# Designing a minibinder against TeaD

The target is TeaD, a bacterial TRAP-T-associated universal stress protein.

Target sequence: MSVFRRILLPLDLTDKHDKALEIAASLAQLSGGEVTLLHVIELIPDLPREEQPDFYDALEKQARQHLQELARRLQEKQVPWHIVILYGQRADEVITYASENAMDLIVLSSHKVDLEKPLTGWATMSYKIGILAQCPVLLVK

Starting minibinder: SNYIEKMKKILREEAEAILKELEEEDSDDNGQAIQALGVFLDLLEKAKSEKEVEKLVKIFKKIVDYIMENQ

Here is the predicted structure of the unmutated complex.
């Protein structure tokens, strides 16, 4: 029985993904599977893509360069990889992509929730993905 | 031009101050804002005309609005 062969790794462009990348790579090695590196570019309100194409093209270029560095680490481990860059709301795009592409695991890099702050922002996104995704979700702390 | 360099200095200093504060918060929620400010600073460094800088002022204001709405 083959599990965790199609692994989705959604990323922001910070440097906080080393553990999540290593875990995803190890699982893909064990399963003979692959890792999809996904980044979602959120549109800034009142700054539409068609009116500011140079700005969003630069965002996409920066995202691709970052994901290509991570892909190089997967390549060195002989793990097949894909890069996907989407525009939209982060949680919604992750959930939809995972369903439409039959992902069997989502690996999320997670920051500790600050108990003195309401669940907003990333905590809400992580919670939304964990509840609404139709495949297992692994939160890496 | 003196105006262009003065404006670029002001915008650079303001954007870098915001970047520093976002990075010190150590929050995963700041990733998009950090990326947007990084791209803004790259485009600002390359800007050579008053029209280019004025477009970047508009972009910067919208980035700041985005940050304030997500706090």
């Amino acid at each position: 029985m083959s599990v965790f062969r199609r692994i989705l790794l959604p990323l922001d462009l910070t440097d906080k993904h080393d553990k999540a990348l290593e875990i995803a790579a190890s699982l893909a090695q064990l399963s003979g599977g692959e890792v999809t590196l996904l980044h979602v570019i959120e549109l800034i309100p009142d700054l539409p893509r068609e009116e500011q194409p140079d700005f969003y093209d630069a965002l996409e270029k920066q995202a691709r360069q970052h994901l290509q560095e991570l892909a190089r680490r997967l390549q060195e481990k002989q793990v097949p990889w894909h890069i996907v860059i989407l525009y939209g709301q982060r949680a919604d795009e992750v959930i939809t992509y995972a369903s439409e592409n039959a992902m069997d695991l989502i690996v999320l890099s997670s920051h500790k929730v600050d108990l003195e702050k309401p669940l907003t922002g990333w905590a809400t996104m992580s919670y939304k993905i964990g509840i609404l995704a139709q495949c297992p979700v692994l939160l890496v702390k | 031009s003196n105006y262009i360099e003065k404006m670029k200095k002001i915008l650079r200093e303001e954007a870098e101050a915001i970047l520093k504060e976002l990075e010190e918060e150590d929050s995963d929620d700041n990733g998009q804002a950090i990326q947007a400010l990084g791209v803004f600073l790259d485009l600002l460094e390359k800007a050579k005309s008053e029209k280019e800088v004025e477009k970047l002022v508009k972009i910067f204001k919208k980035i700041v609005d985005y940050i304030m709405e997500n706090q």

All structures and binding outcomes here are computed, with none measured by experiment.

The binder sits on the target through helices 2 and 3. Its V39, L43, I59 and I63 gather around target F55, a helical residue, while K62 and Y66 meet the target loop spanning E42 to L47. At the start of helix 2, binder D28 and D29 reach target W122, and D26 and D28 form salt bridges with target K16.

## Candidate 1

Changing K to E at position 62 leaves computed binding about the same. This helix 3 residue still packs against target D46 and L47, now with a negative charge near D46, which suggests that charge matters little here.

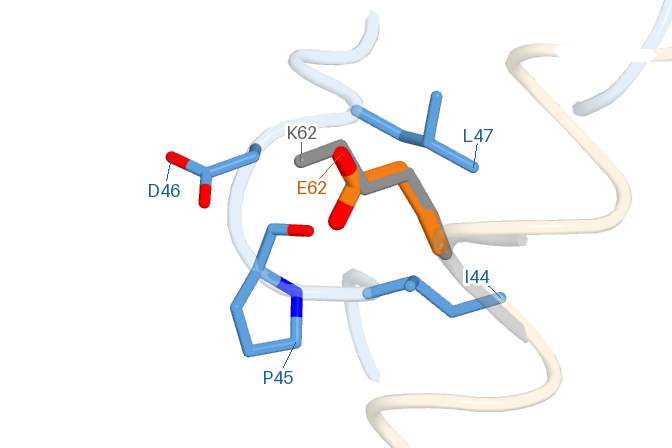
K to E at position 62 near target D46 and L47, with the old side chain gray, the new one orange and target residues blue. Throughout, dashed lines are the polar contacts of just the one model drawn; the description keeps to bonds found in a majority of the models.

## Candidate 2

I to Q at position 63 is predicted to be harmless. The polar glutamine rests against target F55 as isoleucine does, perhaps through its methylene groups. Binder Q35 no longer packs against target L59.

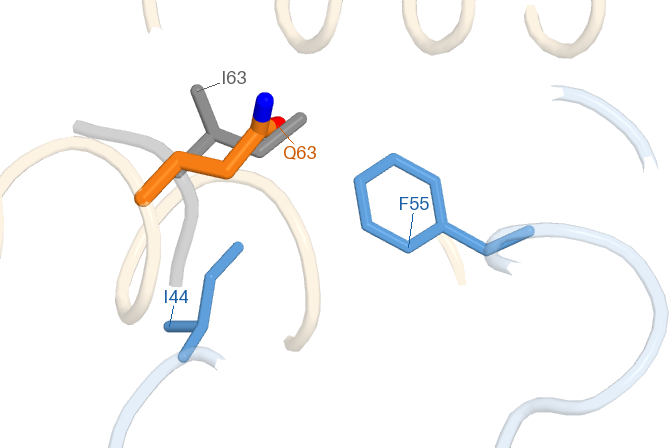
I to Q at position 63, beside target I44 and F55.

## Candidate 3

With F to L at position 40, I to S at position 63 and E to K at position 69, the modelled interface deteriorates. Binder L40 gains packing against target F55, but the small S63 only grazes it, and K69 has no steady partner. The salt bridge from binder D28 to target K16 also goes. Thinner packing at 63 could contribute, though no mutation is isolated.

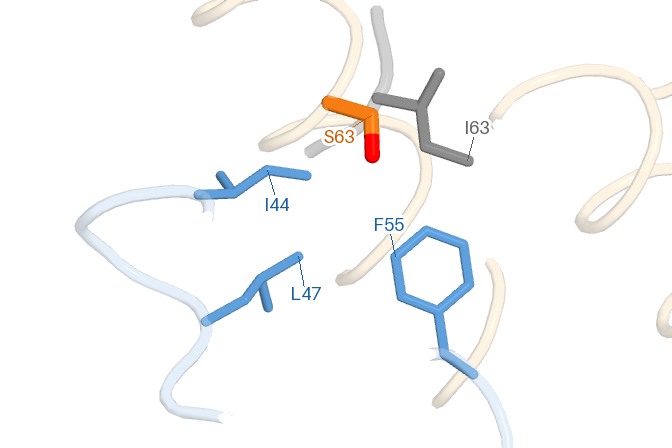
I to S at position 63, with target I44, L47 and F55.

## Candidate 4

Computed binding goes down with G to Y at position 31, Q to M at position 32 and L to V at position 43, all in helix 2. Y31 gains contacts with target D12 and H39. However, methionine cannot keep glutamine's hydrogen bond to the backbone of target V40, and the shorter V43 loses its packing on target F55. These losses may outweigh the gain.

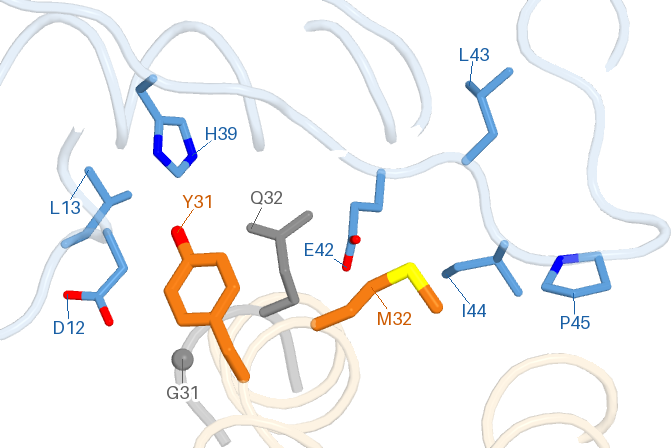
G to Y at position 31 and Q to M at position 32, near target D12, H39, E42 and I44.

## Candidate 5

D to L at position 29, Q to Y at position 32 and I to T at position 63 together make little predicted difference. L29 lets go of target G121 and W122, Y32 hydrogen-bonds to the backbone of target E42, and T63 packs on target I44 instead of F55. Binder K62 gains a salt bridge to target D46, so gains and losses may cancel.

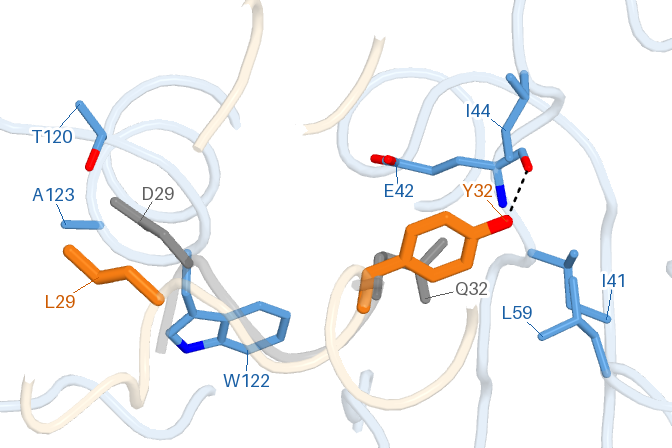
D to L at position 29 and Q to Y at position 32, with target E42, I44 and W122.

## Candidate 6

After E to G at position 69, the modelled interface holds level. The glutamate, near the binder's C-terminus, only brushes target P45, so there seems little to lose.

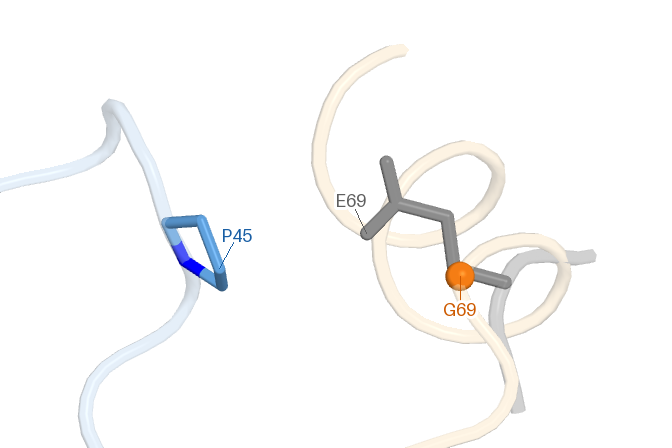
E to G at position 69, near target P45.

## Candidate 7

D to L at position 28 is predicted to be neutral. Leucine gives up the salt bridge to target K16 and the hydrogen bond to the target H111 backbone, packing instead against target K16, S109 and S110. The aspartate's polar bonds appear replaceable.

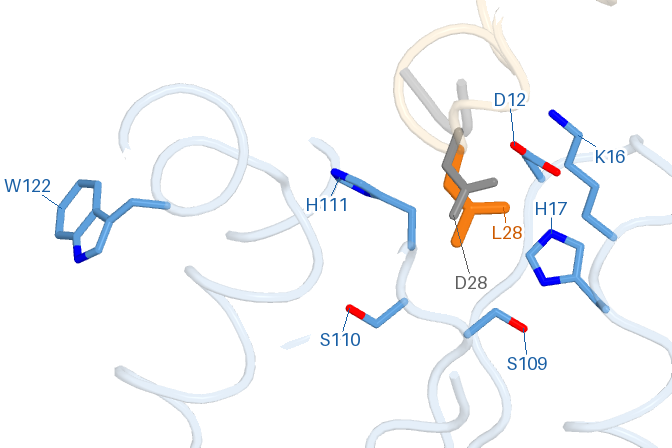
D to L at position 28, among target K16, S109, S110 and H111.

## Candidate 8

L to Y at position 43 sends computed binding sharply down. Tyrosine keeps contact with target F55, adds packing on target D54 and A58, and hydrogen-bonds to the D54 backbone. Binder D28 loses its salt bridge, but candidate 7 tolerates that. The contacts do not explain the drop; the larger ring may fit poorly against this helix.

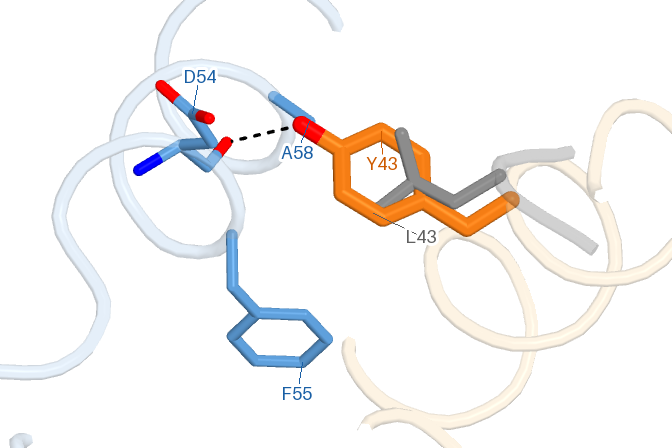
L to Y at position 43, against target D54, F55 and A58.

## Candidate 9

With A to F at position 36, the modelled interface improves. Alanine, in helix 2, hardly reaches target I44, F55 and L59, whereas phenylalanine packs against these and target E42. The ring probably fills a hydrophobic gap, outweighing lost contacts from binder D28, Q32 and Y66. This becomes the best design so far, and F36 is carried forward.

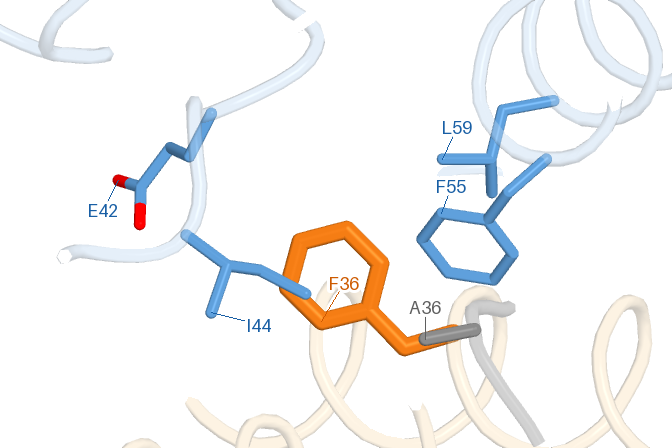
A to F at position 36, among target E42, I44, F55 and L59.

## Candidate 10

D to N at position 26, D to Y at position 28 and K to R at position 62 leave computed binding near that of the best design so far. N26, in a loop, and Y28 both hydrogen-bond with target K16, while R62 keeps lysine's packing on target D46 and L47. The new bonds bring no evident advantage, and the mutations are not kept.

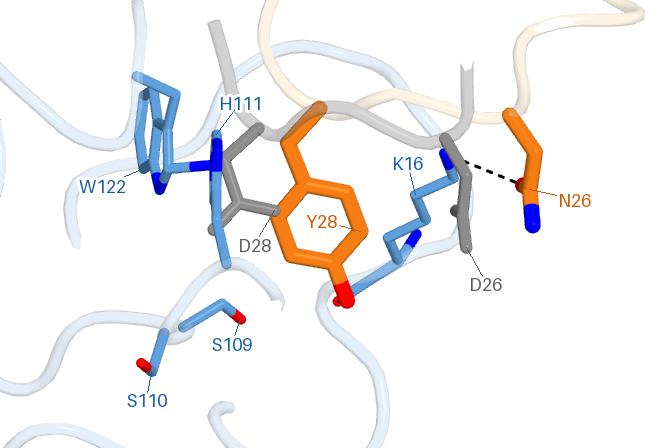
D to N at position 26 and D to Y at position 28, near target K16, H111 and W122.

## Candidate 11

The combination of D to A at position 29, G to S at position 31 and Q to E at position 35 is predicted to be helpful. A29 packs on target T120 instead of G121. Where glycine makes only slight contact, S31 packs on target D12 and hydrogen-bonds to target R90. E35 stays against target L13 but moves its hydrogen bond from that backbone to target H39.

Better polar pairing may explain the gain, as may the greater helix propensity of alanine and serine over the residues they replace. No single mutation can take the credit, and all three join the best design so far.

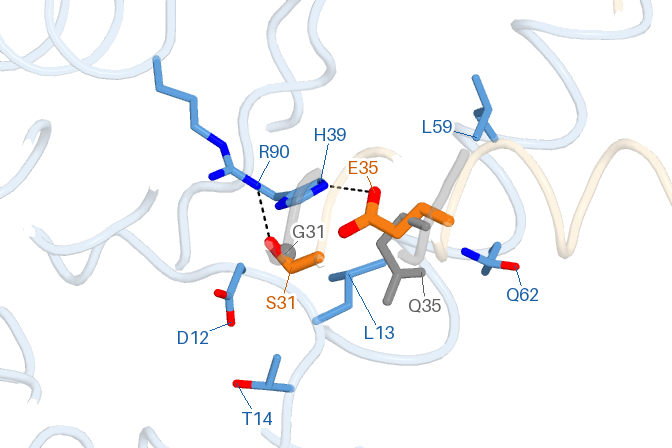
G to S at position 31 and Q to E at position 35, with target D12, L13, H39 and R90.

## Candidate 12

Computed binding hardly moves with E to K at position 13, A to G at position 33 and K to R at position 58. Positions 13 and 33 have no steady target contact before or after. In helix 3, R58 loses lysine's salt bridge to target E51 and just skims target Q52, suggesting that the bridge is dispensable.

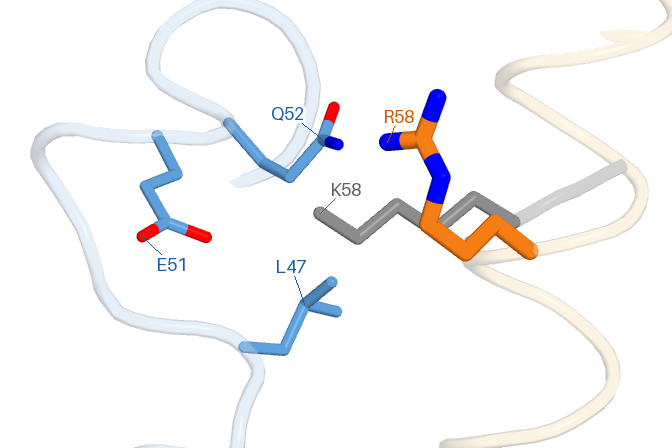
K to R at position 58, near target L47, E51 and Q52.

## Candidate 13

On its own, K to R at position 58 is predicted to be harmless. This time arginine keeps the bridge to target E51 and hydrogen-bonds to the target D46 backbone, while binder Q32 and E35 engage target R90. These extra bonds bring no clear gain, so lysine stays.

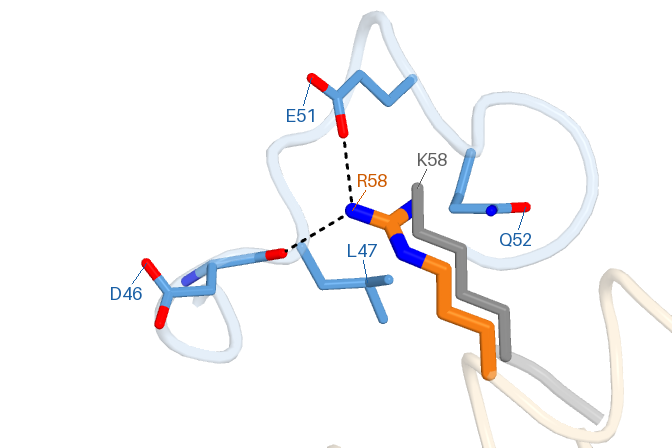
K to R at position 58, with target D46, E51 and Q52.

## Candidate 14

I to V at position 63 leaves the modelled interface about as good. The shorter valine makes only glancing contact with target I44 and F55. Close packing here thus seems optional, at least with binder F36 present.

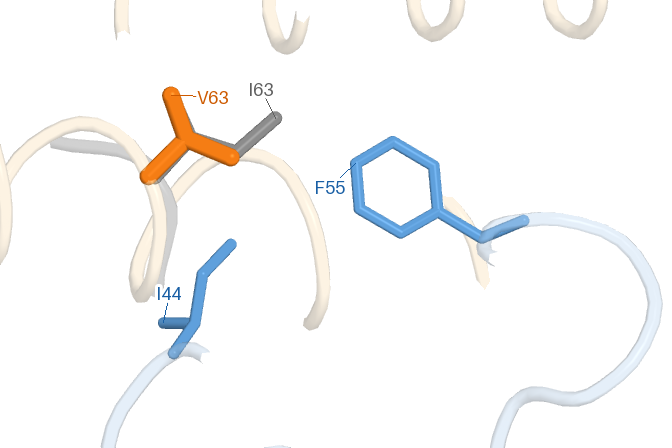
I to V at position 63, beside target I44 and F55.

## Candidate 15

With E to Q at position 35, F to L at position 36 and K to F at position 62, the modelled interface deteriorates severely. The binder can no longer be placed reliably, so its new contacts are unknown. Shrinking the side chain that fills the space between target I44, F55 and L59 is a plausible cause, but the other mutations may share responsibility.

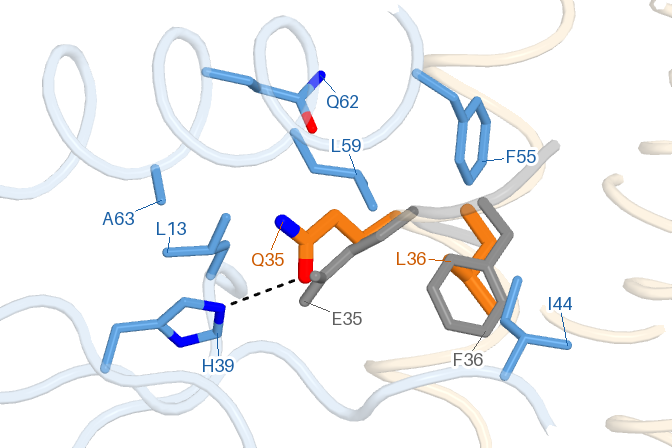
E to Q at position 35 and F to L at position 36, with target L13, H39, I44, F55 and L59.

## Candidate 16

E to L at position 69 has no appreciable predicted effect. The faint contact with target P45 disappears and leucine finds no lasting partner, as expected at the interface's edge.

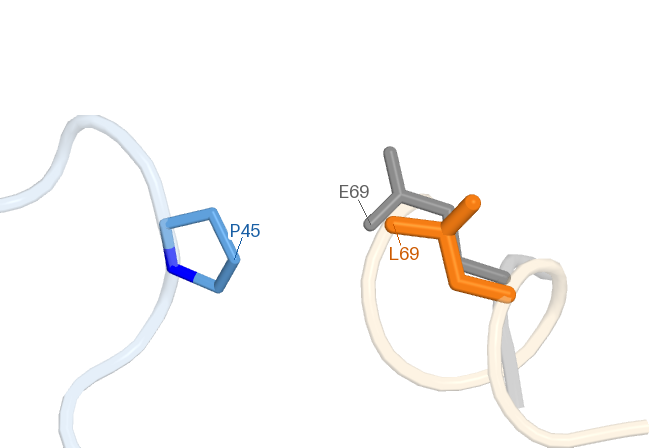
E to L at position 69, near target P45.

## The resulting design

The best design overall is candidate 11, carrying A29, S31, E35 and F36. Its interface is confidently modelled, and its predicted binding is far better than at the start.

Final sequence: SNYIEKMKKILREEAEAILKELEEEDSDANSQAIEFLGVFLDLLEKAKSEKEVEKLVKIFKKIVDYIMENQ

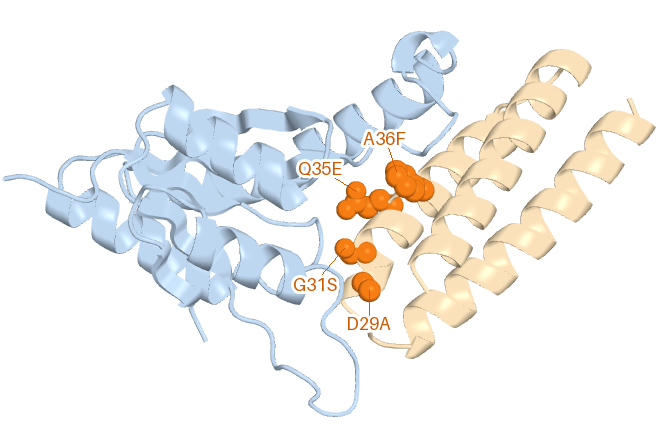
The final complex, with the target pale blue, the binder pale orange and side chains that differ from the start as orange spheres.

## What TeaD wants from a binder

The predictions favor hydrophobic packing around target I44, F55 and L59. A large aromatic side chain at binder position 36 has the clearest support, surrounded by aliphatic V39, L43 and I59. Nearby, they favor binder A29, S31 and E35 as a set: a small residue against target T120, a small hydroxyl-bearing one for target R90 and an acid for target H39. Binder Q32 and Y66 supply hydrogen bonds to target E42.

Binder positions 28, 58, 62, 63 and 69 tolerate some substitution, and extra polar bonds at the margins bring little. The predictions argue against tyrosine at 43. More tentatively, because these occur only in combinations, they discourage bulk at 31 and smaller side chains at 36 or 43.